Tuning a nanobody against a DUF2322 family protein

The target, a DUF2322 family protein from Acidithiobacillaceae: MTYQQGTTMSTTTLPNIDHVCKLLLYGGPLAQLQGELVKQPDQEISVAVLYQLALRHGVISPTAAREGLALLAAAGPAGDAGRAILERVLAEGDFLAVRVTR

The starting nanobody: ELQLVESGGGLVQAGGSLTVSCAASGFTIGNNGLGWSRQAPGKERELVAAIRNDGRRYYADTVKGRFTISRDNAKNTLYLQMNSLKPEDTAMYYCAKILLHGYVVFFYWGQGTQVTVSG

The two are predicted to dock like this:
């Protein structure tokens, strides 16, 4: 219990992405390809966060997008691609299905 | 040592304005990702605003254009200015420090300050 000073701490561990080449992002019930997120050294955190959201929520809904943006709040430029995708989900109210490629 | 103390909550009429504050100690806020989350009874906690260590700001669509996150590094204090308040904004508002180290995300939460918007 850490409340004696008014502050508590929690953690979330991002998944291992060694097997991921890229994430394919499909929008809406028609499952149309909307984009992709390629694992590159400068995007690894974005890939890890979006992959976690798909694992936890099944799809990246607006609720999942808010969770992902919280996870990315402290990420530097490596979070830019992920934030852009999640901000679009919030703006459009759509959801994204995620398919991993190797 | 790390403390986040929210204040400034209260009862406000719909359409009104309110600023909540978060006093930080044990770390320098200018070097950290920071944010405001809220939780209404029976609902999940929702991130409403964040400010990155480089100053770039994010807002949830439900508050964009009405809420402004800011910080005062000299006072080590984070702010959320809330304008055009709606009853739907009623919630406990939590300040957060957000730290990514390796592949682990750490969230440090304050105790919260209650904002109640009456219609």
């Amino acid at each position: 219990m850490t409340y004696q000073q008014g502050t508590t701490m929690s953690t979330t561990t991002l998944p291992n992405i060694d097997h991921v080449c890229k994430l394919l992002l499909y929008g809406g019930p028609l499952a149309q390809l909307q984009g992709e997120l390629v694992k590159q050294p400068d995007q690894e955190i974005s890939v890890a966060v979006l992959y976690q959201l798909a694992l936890r929520h099944g799809v990246i809904s607006p609720t999942a997008a808010r969770e992902g943006l919280a996870l990315l709040a402290a990420a530097g430029p490596a979070g830019d691609a992920g934030r852009a995708i999640l901000e679009r989900v919030l703006a459009e109210g759509d959801f994204l299905a995620v398919r991993v490629t190797r | 040592e790390l403390q986040l103390v929210e204040s400034g909550g209260g009862l406000v009429q719909a359409g009104g304005s309110l600023t909540v504050s978060c006093a930080a100690s044990g770390f320098t806020i200018g070097n950290n990702g920071l944010g405001w989350s809220r939780q209404a009874p029976g609902k999940e906690r929702e991130l409403v605003a964040a400010i990155r260590n480089d100053g770039r700001r994010y807002y949830a669509d439900t508050v964009k254009g009405r809420f402004t996150i800011s910080r005062d590094n000299a006072k080590n204090t984070l702010y959320l200015q809330m304008n055009s308040l709606k009853p739907e904004d009623t919630a406990m508002y939590y300040c957060a420090k957000i730290l990514l180290h390796g592949y682990v995300v750490f969230f440090y939460w304050g105790q919260g300050t209650q904002v109640t918007v009456s219609g």

The site has two parts. The target's extended stretch from Gly6 to Leu14 pairs, backbone to backbone, with the nanobody's CDR3 and the framework just after it. Nearby, a largely helical target surface presents nonpolar Ala70, Leu71, Ala73 and Ala74, bordered by charged Asp80, Arg83 and Glu87. Residues are numbered sequentially along each chain, not by an antibody scheme. All structures and binding changes here are computed predictions, not measurements.

1. Is the Tyr103His variant a stronger binder than the starting design? No, it is predicted to be weaker. In CDR3, Tyr103 pairs its backbone with target Leu14, rests against Leu14, Ile17 and Ala48, and hydrogen-bonds to target Glu44. The histidine version has no reliable placement, but its smaller, more polar ring probably fills this space less well.

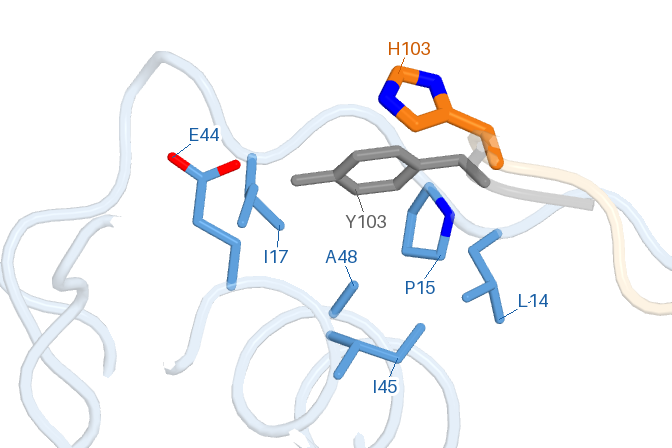
Tyr103His near target Leu14, Ile17, Glu44 and Ala48, with the old side chain gray, the new one orange and target residues blue. In every panel, a dashed line is a polar contact in that particular model; some don't hold up in repeat predictions, and the text doesn't count them.

2. Does Tyr108Glu bring about stronger binding? No, modelled binding weakens. Tyr108, late in CDR3, lies against target Met9, and the variant cannot be positioned with confidence. A charged carboxylate is likely a poor substitute for an aromatic ring beside a greasy methionine.

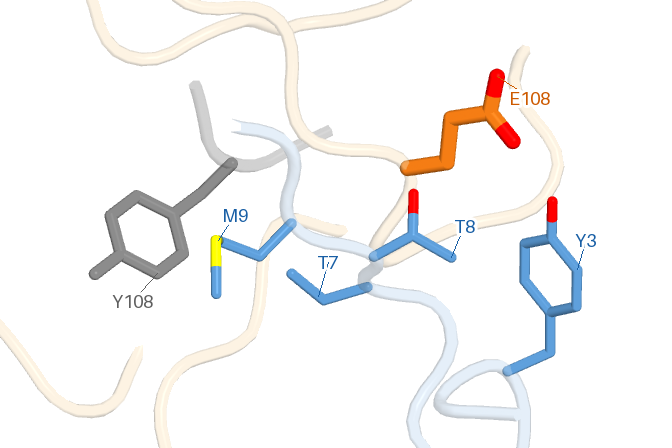
Tyr108Glu laid onto the earlier design's pose, near target Thr7, Thr8 and Met9.

3. Is Val104Thr a gain, a loss or neutral for binding? A predicted gain, making this the best design so far. Threonine keeps valine's branched shape and its contact with target Thr11 while adding a hydrogen bond to Thr13, which plausibly explains why it suits this CDR3 position. Framework Gln111 also picks up a contact with target Gln5.

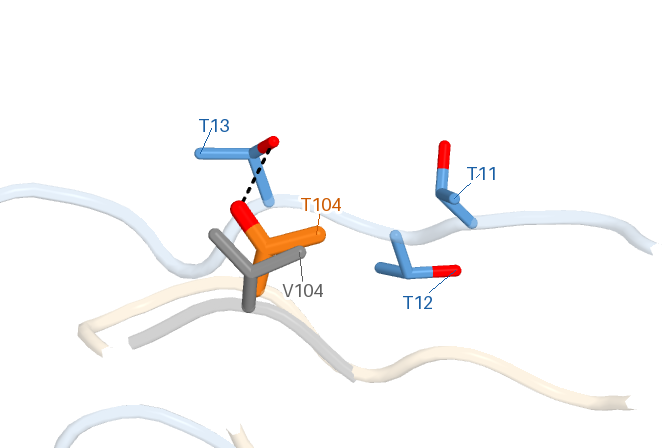
Val104Thr beside target Thr11, Thr12 and Thr13.

4. Is the variant with Arg52Tyr, Arg56Ile and Phe107Trp stronger than the best design so far? No, it is predicted to be far weaker. In CDR2, Arg52 hydrogen-bonds to the backbone of target Ala75, and Arg56 forms a salt bridge with Asp80. In CDR3, Phe107 meets target Ala70 and Leu71. The new arrangement is uncertain. Losing the salt bridge or crowding in a tryptophan could each be responsible.

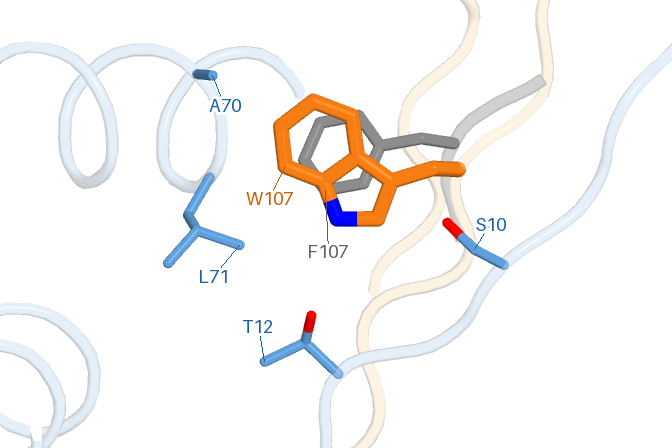
Phe107Trp with target Ser10, Thr12, Ala70 and Leu71.

5. Do Arg52Phe, Tyr58Lys and Phe106Tyr strengthen binding? No, computed binding is about the same, and the swaps are dropped. In CDR2, Phe52 trades arginine's hydrogen bond for packing against target Ala73 and Arg83, while Lys58 only grazes Glu87, where tyrosine has no steady partner. In CDR3, Tyr106 keeps target Thr11 but loses Met9. Binder Asn53 gains a hydrogen bond to the backbone of target Ala74, so gains and losses may cancel.

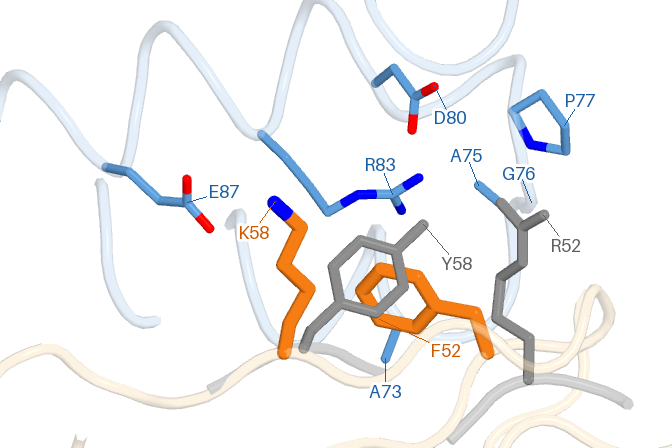
Arg52Phe and Tyr58Lys near target Ala73, Arg83 and Glu87.

6. Does Ile98Tyr count as a gain, a loss or neither? A large loss in predicted binding. Ile98, at the start of CDR3, sits on target Ala73 and Ala74, and no dependable pose emerges with tyrosine. Alanine side chains offer a hydroxyl no partner, so burying one here may be costly.

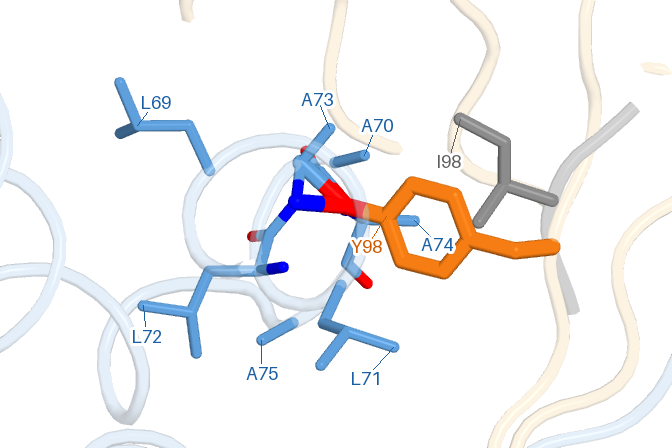
Ile98Tyr beside the target stretch from Leu69 to Ala75.

7. Is the Phe107Asp and Tyr108Ala variant a stronger binder? No, it is expected to be much weaker. The two CDR3 rings cover different patches of the target: Phe107 touches Ala70 and Leu71, and Tyr108 touches Met9. The variant's contacts are unresolved, but it probably gives up nonpolar packing on both sides while bringing a charge to an oily surface.

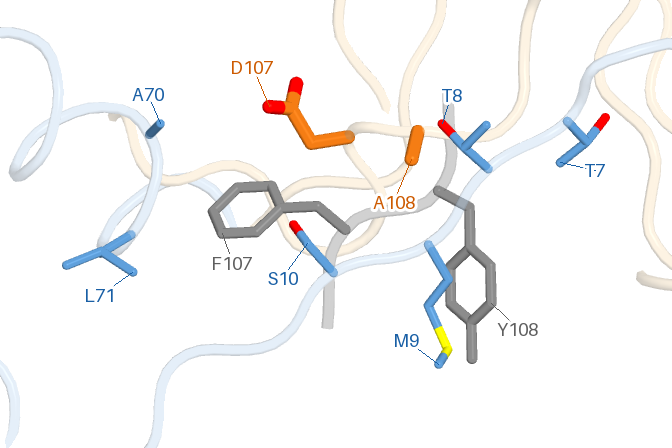
Phe107Asp and Tyr108Ala laid onto the earlier pose, near target Met9, Ser10, Ala70 and Leu71.

8. Do Tyr58Gln, Thr104Gly and Phe106Gly tighten binding? No, modelled binding falls sharply. Tyr58 has no steady contact to lose, but Thr104 engages target Thr11 and Thr13, and Phe106 lies on Met9 and Thr11. The variant finds no convincing fit. Glycines remove both side chains and may make the pairing strand of CDR3 too flexible.

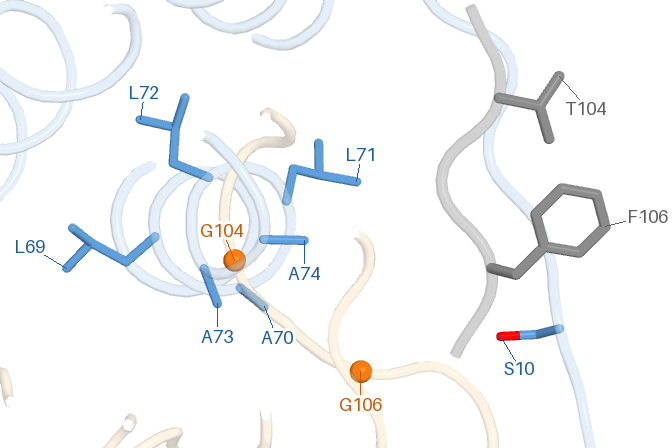
Thr104Gly and Phe106Gly laid onto the earlier pose, with target Ser10 and Leu69 through Ala74.

9. Is Phe106Tyr alone a gain, a loss or neutral? Neutral, by prediction, so the Val104Thr design stays in place. The ring still lies against target Thr11 but no longer against Met9. Its added hydroxyl makes no hydrogen bond to the target, which may be why it brings no benefit.

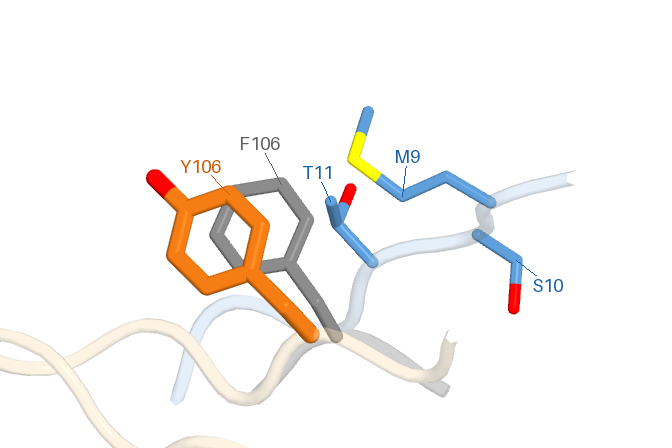
Phe106Tyr beside target Met9, Ser10 and Thr11.

10. Is the Tyr58Leu and Phe107Ile variant stronger than the best design so far? No, its computed binding is far weaker. Of the replaced residues, only Phe107 holds the target steadily, pairing with the Ser10 backbone and touching Ala70 and Leu71. The new pose is unreliable. Isoleucine branches right beside the backbone and may fit badly here, though the two swaps are not separated.

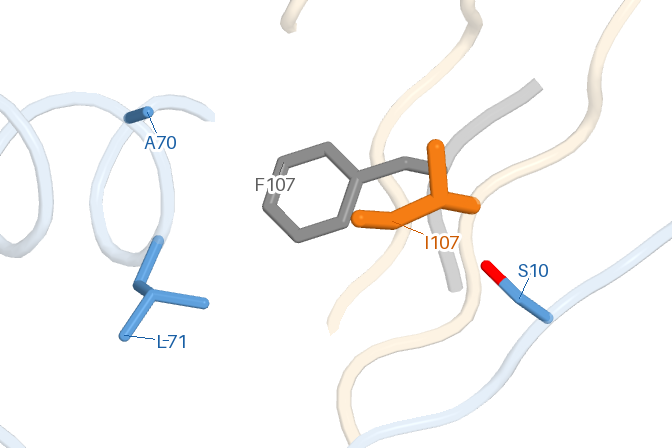
Phe107Ile with target Ser10, Ala70 and Leu71.

11. Do Arg52Trp, Tyr59Asp and Leu99Ile produce stronger binding? No, predicted binding roughly matches the best design so far, and none is kept. Trp52 moves the hydrogen bond from the backbone of target Ala75 to that of Ala73, and leans on Ala73 instead of Gly76, apparently an even trade. Before and after, CDR2 position 59 has no lasting target contact, and CDR3 position 99 only brushes Ala74.

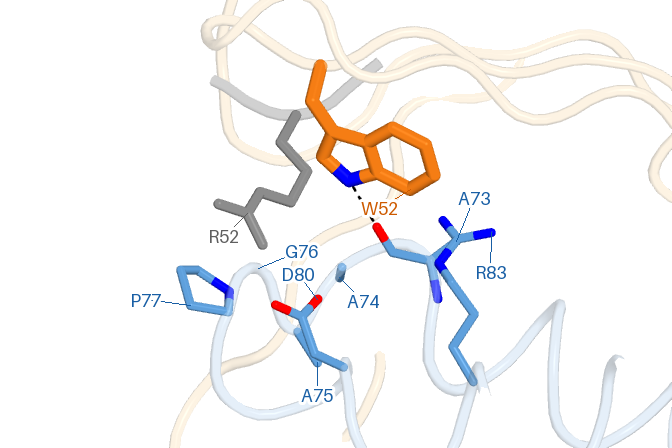
Arg52Trp near target Ala73, Ala75, Gly76 and Arg83.

12. Is Arg52Tyr with Ile98Phe a gain, a loss or neutral? A gain in modelled binding, and both swaps join Val104Thr. Tyr52 leaves target Ala75 and Gly76 to rest against Ala73 and Arg83, hydrogen-bonding to the latter. Phe98 covers target Ala73 and Ala74 as isoleucine does, perhaps more fully, and without the hydroxyl of Ile98Tyr. Binder Asp54 and Trp109 also gain packing against target Pro77 and Thr8, respectively. Neither swap can take sole credit.

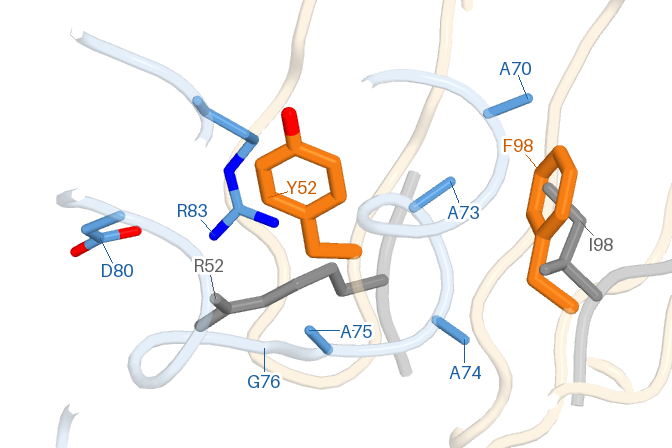
Arg52Tyr and Ile98Phe with target Ala73, Ala74 and Arg83.

13. Is the Phe98Tyr and Tyr108Asn variant a stronger binder? No, it is predicted to be far weaker. The swaps add a hydroxyl to the ring on target Ala73 and Ala74 and remove the ring on Met9, leaving no trustworthy pose. Both echo earlier losses from single swaps, so both may contribute.

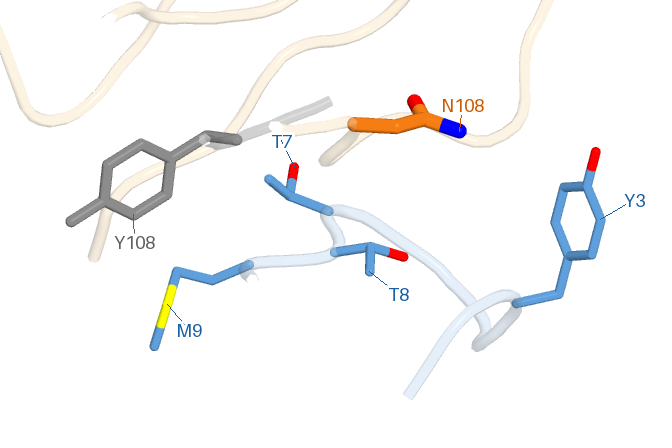
Tyr108Asn laid onto the earlier pose, near target Thr7, Thr8 and Met9.

14. Do Asp54Phe, Phe98Trp and Tyr108Asn improve binding? No, computed binding weakens greatly. Beforehand, Asp54 in CDR2 touches target Pro77, Phe98 the alanine pair, and Tyr108 Met9. Where the variant sits is unclear. Tryptophan may be too bulky against the helix, but the lost ring at position 108 could matter as much, and the effect of Asp54Phe is unknown.

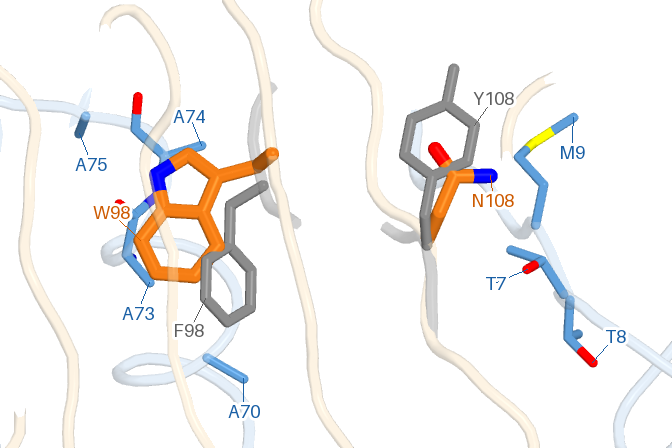
Phe98Trp and Tyr108Asn laid onto the earlier pose, near target Met9, Ala73 and Ala74.

15. Do Tyr58Leu, Phe106Tyr and Phe107Leu add up to a gain, a loss or neither? A predicted gain, and all three are carried forward. Position 58 shifts from target Glu87 to Arg83, whose long hydrocarbon stem can suit leucine. Tyr106 retains target Thr11, and Leu107 the backbone bond to Ser10. Binder Tyr52 stops packing against Arg83, reaches Gly76 and hydrogen-bonds to the backbone of Ala73, a residue that framework Leu47 now touches too. Binder Asp54 and Thr104 lose some packing. Since Phe106Tyr alone is neutral in an earlier design, the leucines may help seat the nanobody, but the contacts do not single out a cause.

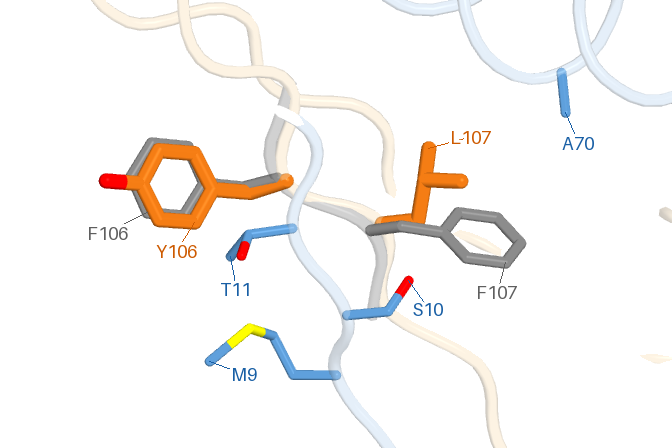
Phe107Leu and Phe106Tyr with target Met9, Ser10, Thr11 and Ala70.

16. Is the Arg56Ser and Phe98Leu variant stronger than the best design so far? No, it is modelled as far weaker, and it binds in a different pose. Ser56 hydrogen-bonds to target Arg83 but gives up arginine's salt bridge with Asp80 and contact with Pro77. Leu98 loses target Ala73, touches Leu71, Ala74 and Ala75, and pairs with the Ala74 backbone. The new contacts apparently cannot make up for the old ones.

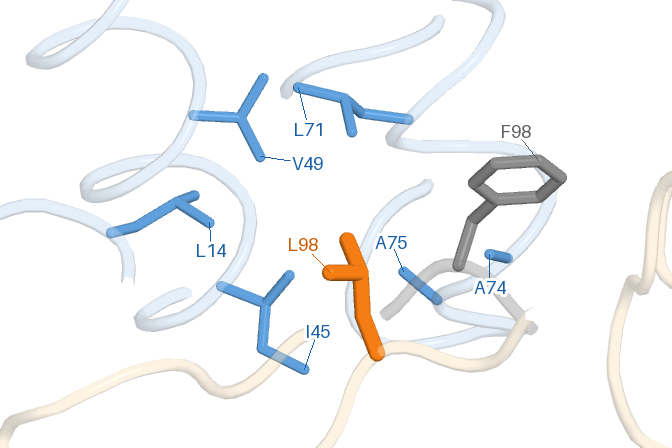
Phe98Leu with the old binder laid onto the new pose, near target Leu71, Ala74 and Ala75.

17. Do Tyr52Arg, Leu100Val and Tyr108Arg bring about stronger binding? No, predicted binding drops steeply. Tyr52 lies against target Ala73 and Gly76, CDR3's Leu100 against Ile45 and Ala74, and Tyr108 against Met9. No clear binding mode emerges for the variant. Replacing two rings with charges and shortening the leucine probably erodes packing, in unknown shares.

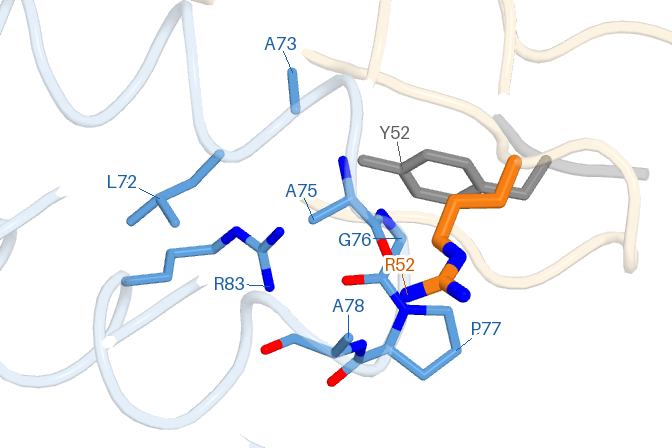
Tyr52Arg laid onto the earlier pose, near target Ala73, Gly76 and Arg83.

The best design overall is variant 15, predicted to bind far better than the start, with a confidently modelled interface. It carries Arg52Tyr, Tyr58Leu, Ile98Phe, Val104Thr, Phe106Tyr and Phe107Leu.

Its sequence: ELQLVESGGGLVQAGGSLTVSCAASGFTIGNNGLGWSRQAPGKERELVAAIYNDGRRLYADTVKGRFTISRDNAKNTLYLQMNSLKPEDTAMYYCAKFLLHGYTVYLYWGQGTQVTVSG

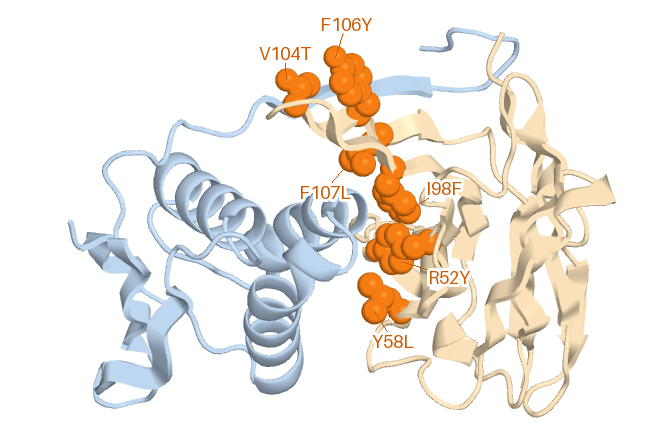
The final complex, with the target pale blue, the binder pale orange and side chains that differ from the start as orange spheres.

The predictions favor a binder that pairs residues 103 to 111 with the target's backbone from Leu14 to Gly6. Along that strand, they prefer tyrosine at 103, threonine at 104 to hydrogen-bond with target Thr13, either phenylalanine or tyrosine at 106, and tyrosine at 108 against target Met9. Leucine or phenylalanine suits 107.

On the helical surface, they favor nonpolar cover from binder Phe98 and Leu100, with Tyr52 at target Ala73, Leu58 at Arg83, and Arg56 opposite Asp80. These preferences rest mostly on combined swaps, so they are less certain individually.

The clearest things to avoid are tyrosine at 98, histidine at 103 and glutamate at 108, each of which weakens predicted binding on its own. Combined swaps also warn against glycines in the pairing strand, leucine or tryptophan at 98, aspartate, isoleucine or tryptophan at 107, and giving up either Arg56 or the ring at 108.